Antibody side-chain edits against a DUF2188 domain-containing protein

The target was a DUF2188 domain-containing protein from Cytophagales, and the sequence used may represent a single domain of it.

Target sequence: MAQYQLVEKHTIEHHNEYYEVRTTQNDDQSKSLFFTTNEENLEEVAAAIVAEHLPGSKHWTVIPHRKDS

Starting antibody Fv: VH: QVQLVESGGGVVRPGRSLRLSCAASGFTFSDYYMNWVRQAPGKGLEWVAYIIIGGSYKYYRDSVKGRFTISRDDSKNTLYLQMNSLRTEDTAVYYCARSFLVSNGMDYGIVGFDVWGLGTTVTVSS VL: DIVMTQSPLSLSVTPGEPASISCRSSQSVLDSDGLNYLDWYLQKPGHSPQLLIYLASNRFSGVPDRFSGSGSGTEYTLKISRVEAEDVGVYYCMQEITFKATFGQGTKLEIK

Co-folded model of the target and the binder:
Amino acid sequence: MAQYQLVEKHTIEHHNEYYEVRTTQNDDQSKSLFFTTNEENLEEVAAAIVAEHLPGSKHWTVIPHRKDS
Amino acid sequence: QVQLVESGGGVVRPGRSLRLSCAASGFTFSDYYMNWVRQAPGKGLEWVAYIIIGGSYKYYRDSVKGRFTISRDDSKNTLYLQMNSLRTEDTAVYYCARSFLVSNGMDYGIVGFDVWGLGTTVTVSS
Amino acid sequence: DIVMTQSPLSLSVTPGEPASISCRSSQSVLDSDGLNYLDWYLQKPGHSPQLLIYLASNRFSGVPDRFSGSGSGTEYTLKISRVEAEDVGVYYCMQEITFKATFGQGTKLEIK
């Protein structure tokens, strides 16, 4: 089972690196969840997030976010 | 090699129960949506049930709702179909099938069934 | 439920000749994300089904390029540019725009 921690939007500034999974569902309503993980295979981690938290979605994008250093 | 192997089929009378198993190997089972698809003798394919990663949501064709339960045990790499109150129209070969996870750069989708088992036969007859 | 209707139900083709199979859905399977949730499978005699085409027009890995898919909305087509003996079997379209997938009734392809 893929392991991850969801990041609440108001705590994003506390993370140097995190990921966003963004879905598009009917009527162009996109939904995003933010997460961190130590897993290397982001495809599998993002699929697990979508399955559990965005179960109506069949299509999503994974976007890495990294603070400038 | 990626493989799915079904078992638990048999011949039973109407109203009885059977539990099908599908053993997965060669891939990380816990990362995939899984399905049951059946095929009555001489007939076409019919989707039966669908379970997401983790198993929190399960979906069924209407004709089996309330009688069949799909489940998964990720620690055993095994998919299950509990079939209760069996009817003659449930007679079929039952396949387990893995949903295809497509990726293109940073875009992903779940479409189609890319791995199928060999099937296990269920016969319900008086 | 979305009903999938294939035509023809049976097709007899001389080796090397083209074949075309159509699939019509009772409702559009084009989603608001711009994707057509329509797949094609081949079940060879005595075998489990195998995925050929996903999302209307994408060939699955290992599928020969003589197979192509097209269509949008409610009408979809699978084409084989030059039929070979190994293409014998039953072809199914399947919609999955909803979680309750449905298959067409199948098209049996035979060699003349």

The modelled site on the target took in a helix running from L42 to E52, a loop from P55 to K58 and a strand from H59 to V62, along with M1 and the loop from T24 to D27. Every structure and binding outcome described here came from prediction, and none from measurement. Residues are numbered sequentially along each chain. The starting design had no reliably predicted binding pose, and each variant was made from the best design so far and compared with it.

The heavy-chain edit Y33F, in CDR-H1, was computed to be unfavorable. It removed the hydroxyl and kept the aromatic ring. Neither design could be placed on the target with confidence, so contacts could not explain the difference, and tyrosine was retained.

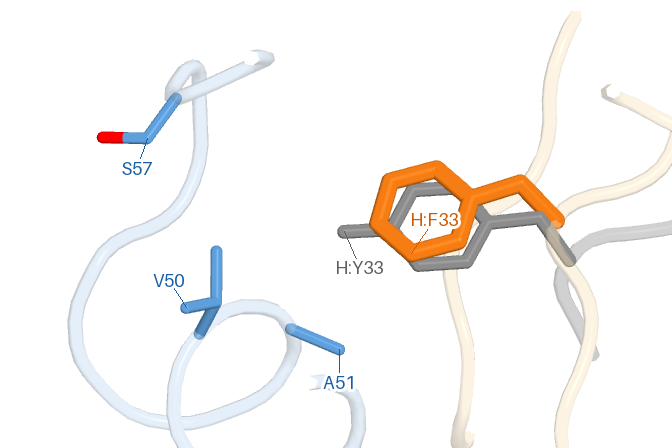
Heavy-chain Y33F is shown with target V50, A51 and S57, with the old side chain in gray, the new one in orange and target residues in blue. In every panel, a dashed line is a polar contact in that particular model; the text counts only contacts that most of the models share.

With heavy-chain G109A, in CDR-H3, predicted affinity increased greatly. The antibody now took up a well-defined pose, in which the alanine lay against target H59. A methyl group adds a little packing surface, and alanine allows fewer backbone conformations than glycine, so the edit may have both filled space and steadied the loop beside the target strand. This variant became the best design so far.

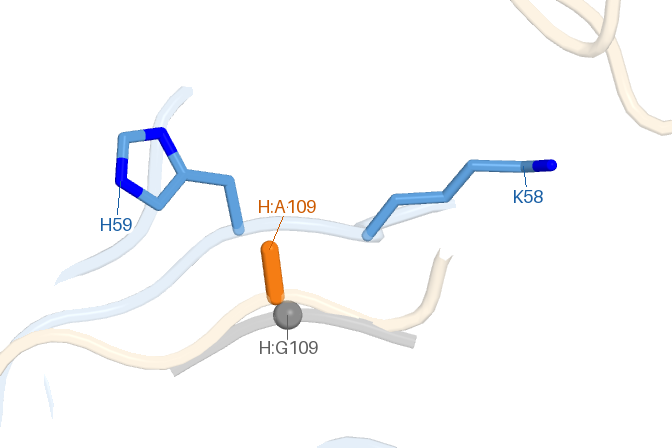
Heavy-chain G109A is shown with target K58 and H59.

Light-chain E96S, in CDR-L3, brought a large decrease in predicted affinity. The glutamate had formed a salt bridge with target K58 while its backbone hydrogen-bonded to the same residue. With serine, the pose became uncertain again. A short, neutral side chain cannot pair with the lysine's charge, which suggested that the salt bridge helped to anchor the complex. The edit was dropped.

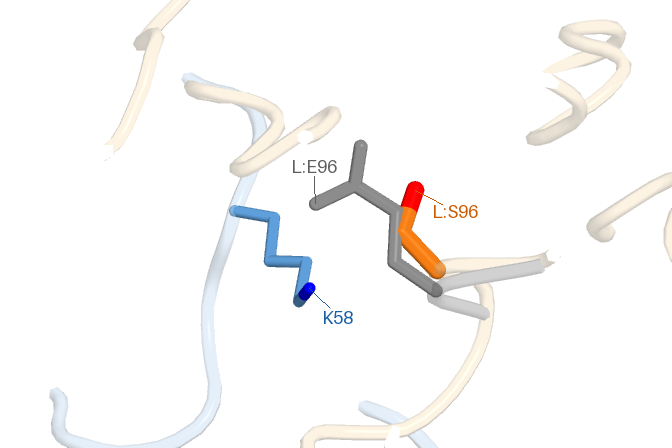
Light-chain E96S is shown with target K58, the variant being overlaid on the earlier design's pose.

In CDR-H1, heavy-chain D31S was computed to be favorable. The aspartate had rested against E44 of the target helix, bringing like charges close together. Serine preserved the contact and formed a hydrogen bond to E44, so the gain probably came from exchanging a repulsive carboxylate for a neutral donor. The edit was carried forward alongside G109A.

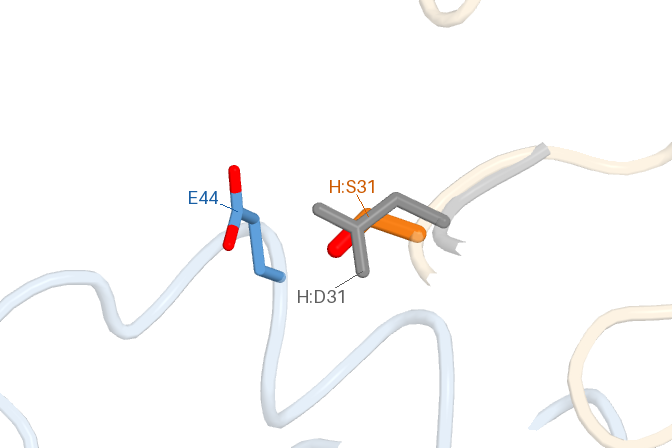
Heavy-chain D31S is shown with target E44.

Predicted affinity decreased sharply with heavy-chain I110R, in CDR-H3. Like isoleucine, arginine made a main-chain hydrogen bond with target K58 and lay against target W60. Elsewhere, however, heavy-chain I53 lost its contact with target A48, and heavy-chain A109 lost its contact with target H59. The long, charged side chain seemed to disturb a fit that the compact hydrophobic one had allowed. Isoleucine stayed.

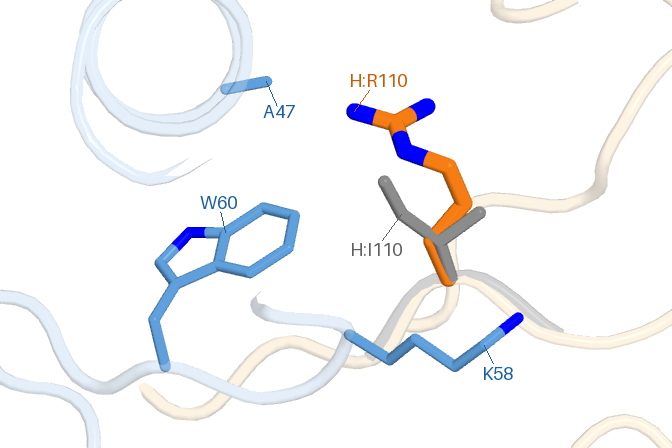
Heavy-chain I110R is shown with target A47, K58 and W60.

Heavy-chain Y108R, in the same loop, was computed to be strongly unfavorable. The tyrosine had lain across target E43, W60 and V62, with its backbone hydrogen-bonded to that of W60. Arginine kept all but the V62 contact and added a salt bridge to E43. Heavy-chain S103 also gained a hydrogen bond to E43, while heavy-chain D107 lost its bond to target H59. The new polar interactions apparently could not make up for the ring's fit against the strand, perhaps because exposed charges are already well solvated by water. The edit was not kept.

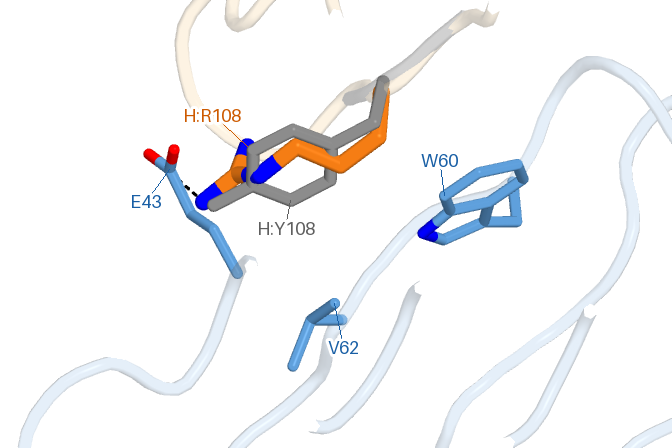
Heavy-chain Y108R is shown with target E43, W60 and V62.

At the neighboring CDR-H3 position, heavy-chain D107Y greatly decreased predicted affinity. Aspartate had hydrogen-bonded to target H59 and T61, whereas tyrosine merely leaned on H59. The backbone of light-chain T98 gained a hydrogen bond to target K58, but this did not offset the loss. The polar face of the strand appeared to suit a small hydrogen-bond acceptor better than a bulky ring, and aspartate remained.

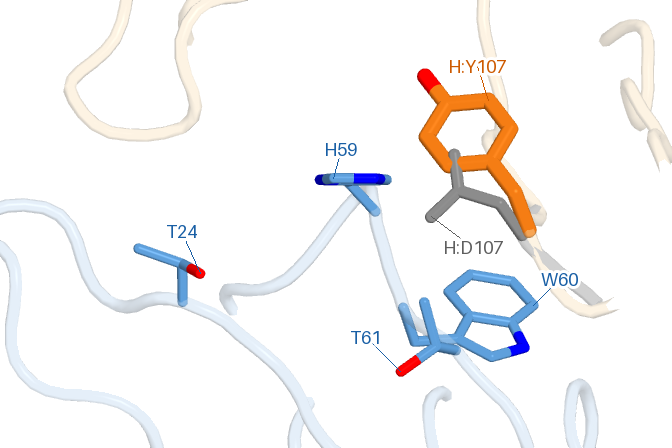
Heavy-chain D107Y is shown with target T24, H59, W60 and T61.

Heavy-chain S30N, in CDR-H1, left predicted affinity about the same. Serine and asparagine each only grazed target M1, so the larger amide had little to engage. The best design so far was unchanged.

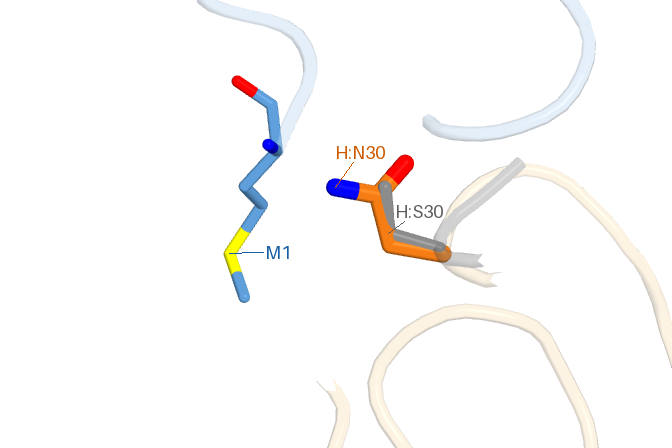
Heavy-chain S30N is shown with target M1.

At the same position, heavy-chain S30L was computed to be roughly neutral. Leucine, like serine, made only glancing contact with target M1. A hydrophobic side chain helps mainly when it becomes buried, and this position probably lay too near the rim for that. Serine was retained.

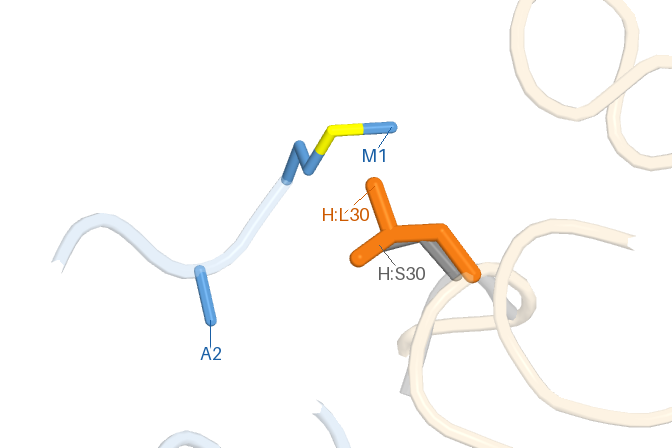
Heavy-chain S30L is shown with target M1 and A2.

Predicted affinity hardly moved with heavy-chain T28V, also in CDR-H1. The edit exchanged a hydroxyl for a methyl group with little change of shape. Both residues just brushed target E44, apparently too lightly for polarity to matter, and the edit was not adopted.

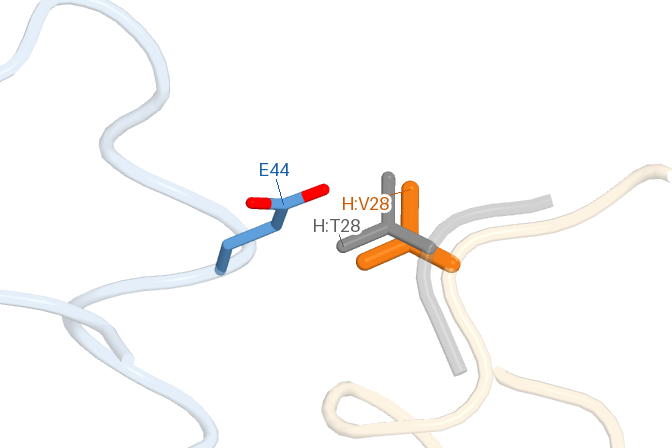
Heavy-chain T28V is shown with target E44.

The light-chain edit Y37L, in CDR-L1, was computed to be highly unfavorable. Tyrosine had pressed against target K58, but leucine made no consistent contact with the target. Light-chain D33 gained a hydrogen bond to target T24, and heavy-chain D107 lost its bond to target H59. An aromatic ring offers a broad surface to a lysine side chain, and leucine probably lacked the reach to replace it. Tyrosine stayed in place.

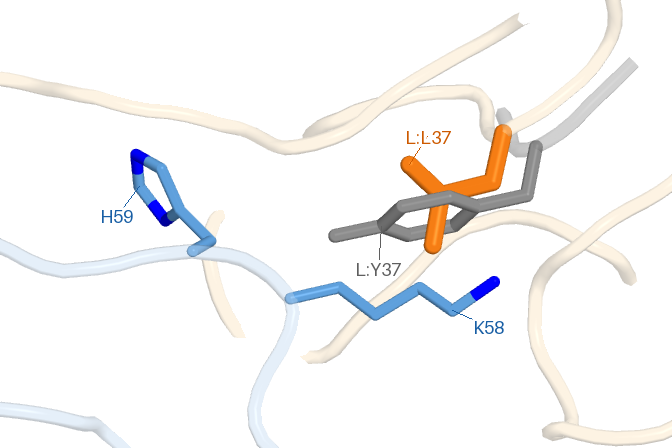
Light-chain Y37L is shown with target K58 and H59.

In CDR-H2, heavy-chain S56T made no appreciable difference to predicted affinity. Both side chains carry a hydroxyl, and both hydrogen-bonded to E52 at the end of the target helix. The extra methyl group seemed to be tolerated without contributing, and serine was kept.

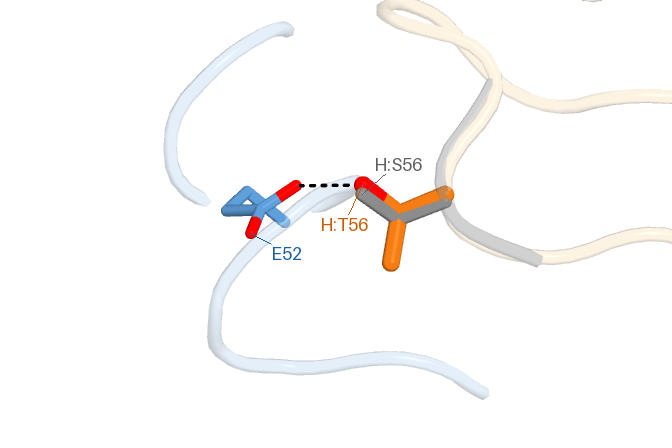
Heavy-chain S56T is shown with target E52.

Predicted affinity increased with light-chain E96D, in CDR-L3. Aspartate preserved both the salt bridge and the backbone hydrogen bond to target K58. In addition, the backbone of heavy-chain I110 gained a further hydrogen bond to K58, and light-chain F99 came to rest on target S57. Taken with the serine variant, this suggested that the position needed its negative charge, and that a shorter acid let the target loop settle more closely against the antibody. The edit joined the best design so far.

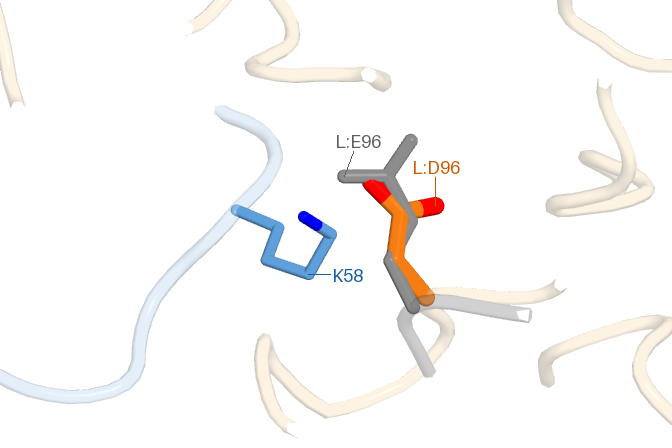
Light-chain E96D is shown with target K58.

Heavy-chain L101W, in CDR-H3, was computed to be unfavorable. Leucine had touched both E43 on the target helix and W60 on the target strand, while tryptophan kept only the E43 contact. The large, rigid indole may have been unable to fit where the two elements meet. Leucine was retained.

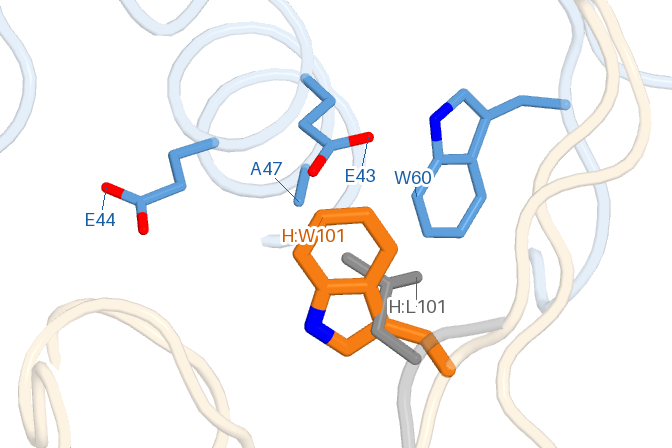
Heavy-chain L101W is shown with target E43, E44, A47 and W60.

With heavy-chain S30D, in CDR-H1, predicted affinity was essentially unchanged. Aspartate formed a hydrogen bond to the backbone of target M1, which serine had scarcely reached. A bond to a presumably mobile, exposed chain end may be worth little more than the bonds to water that it replaces. The edit was not carried forward.

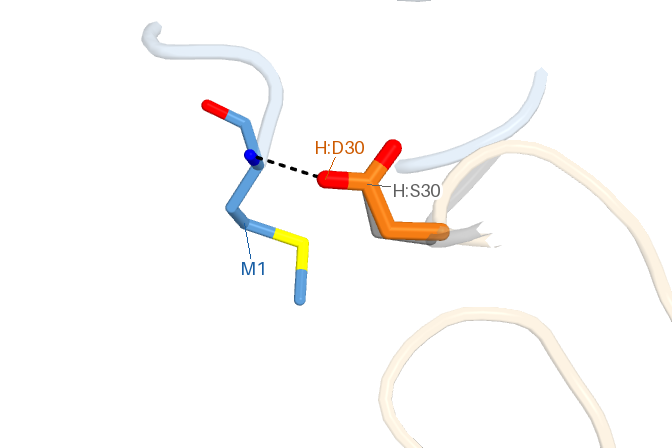
Heavy-chain S30D is shown with target M1.

The best design overall combined heavy-chain D31S/G109A with light-chain E96D. Its predicted affinity was far higher than that of the starting design, and its interface was modelled with confidence.

Final design: VH: QVQLVESGGGVVRPGRSLRLSCAASGFTFSSYYMNWVRQAPGKGLEWVAYIIIGGSYKYYRDSVKGRFTISRDDSKNTLYLQMNSLRTEDTAVYYCARSFLVSNGMDYAIVGFDVWGLGTTVTVSS VL: DIVMTQSPLSLSVTPGEPASISCRSSQSVLDSDGLNYLDWYLQKPGHSPQLLIYLASNRFSGVPDRFSGSGSGTEYTLKISRVEAEDVGVYYCMQDITFKATFGQGTKLEIK

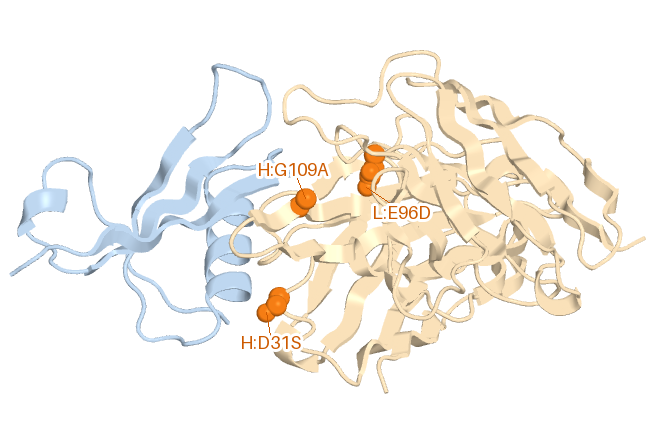
The whole final complex is shown with the target in pale blue, the antibody in pale orange and the side chains that differ from the start as orange spheres.

Against this target, the predictions favored a CDR-H3 that ran alongside the strand, with the backbone of heavy-chain M106, Y108 and I110 hydrogen-bonded to that of target V62, W60 and K58, respectively. The preferred side chains followed the strand's two faces. Target W60 suited aromatic and aliphatic partners, supplied by heavy-chain Y108, L101 and I110. On the other face, target H59 and T61 suited a small acceptor at heavy-chain position 107, with alanine rather than glycine against H59 at position 109.

Around target K58, the predictions favored an aromatic ring at light-chain position 37 and an acid at light-chain position 96, preferably aspartate. Beside target E44, they favored neutral serine over an acid at heavy-chain position 31. Heavy-chain Y33, I52 and I53 covered target A51 in the final model, although only Y33 was varied, and it fared better than phenylalanine before a pose was established. Heavy-chain position 56 accepted either serine or threonine, and positions 28 and 30 were indifferent to the edits tried.

The changes to avoid, by these predictions, were removing the charged or aromatic partners of target K58, putting arginine in place of the hydrophobic residues on target W60, and introducing bulky rings at heavy-chain positions 101 and 107. A new salt bridge or hydrogen bond did not by itself increase predicted affinity, particularly when existing contacts along the strand were lost.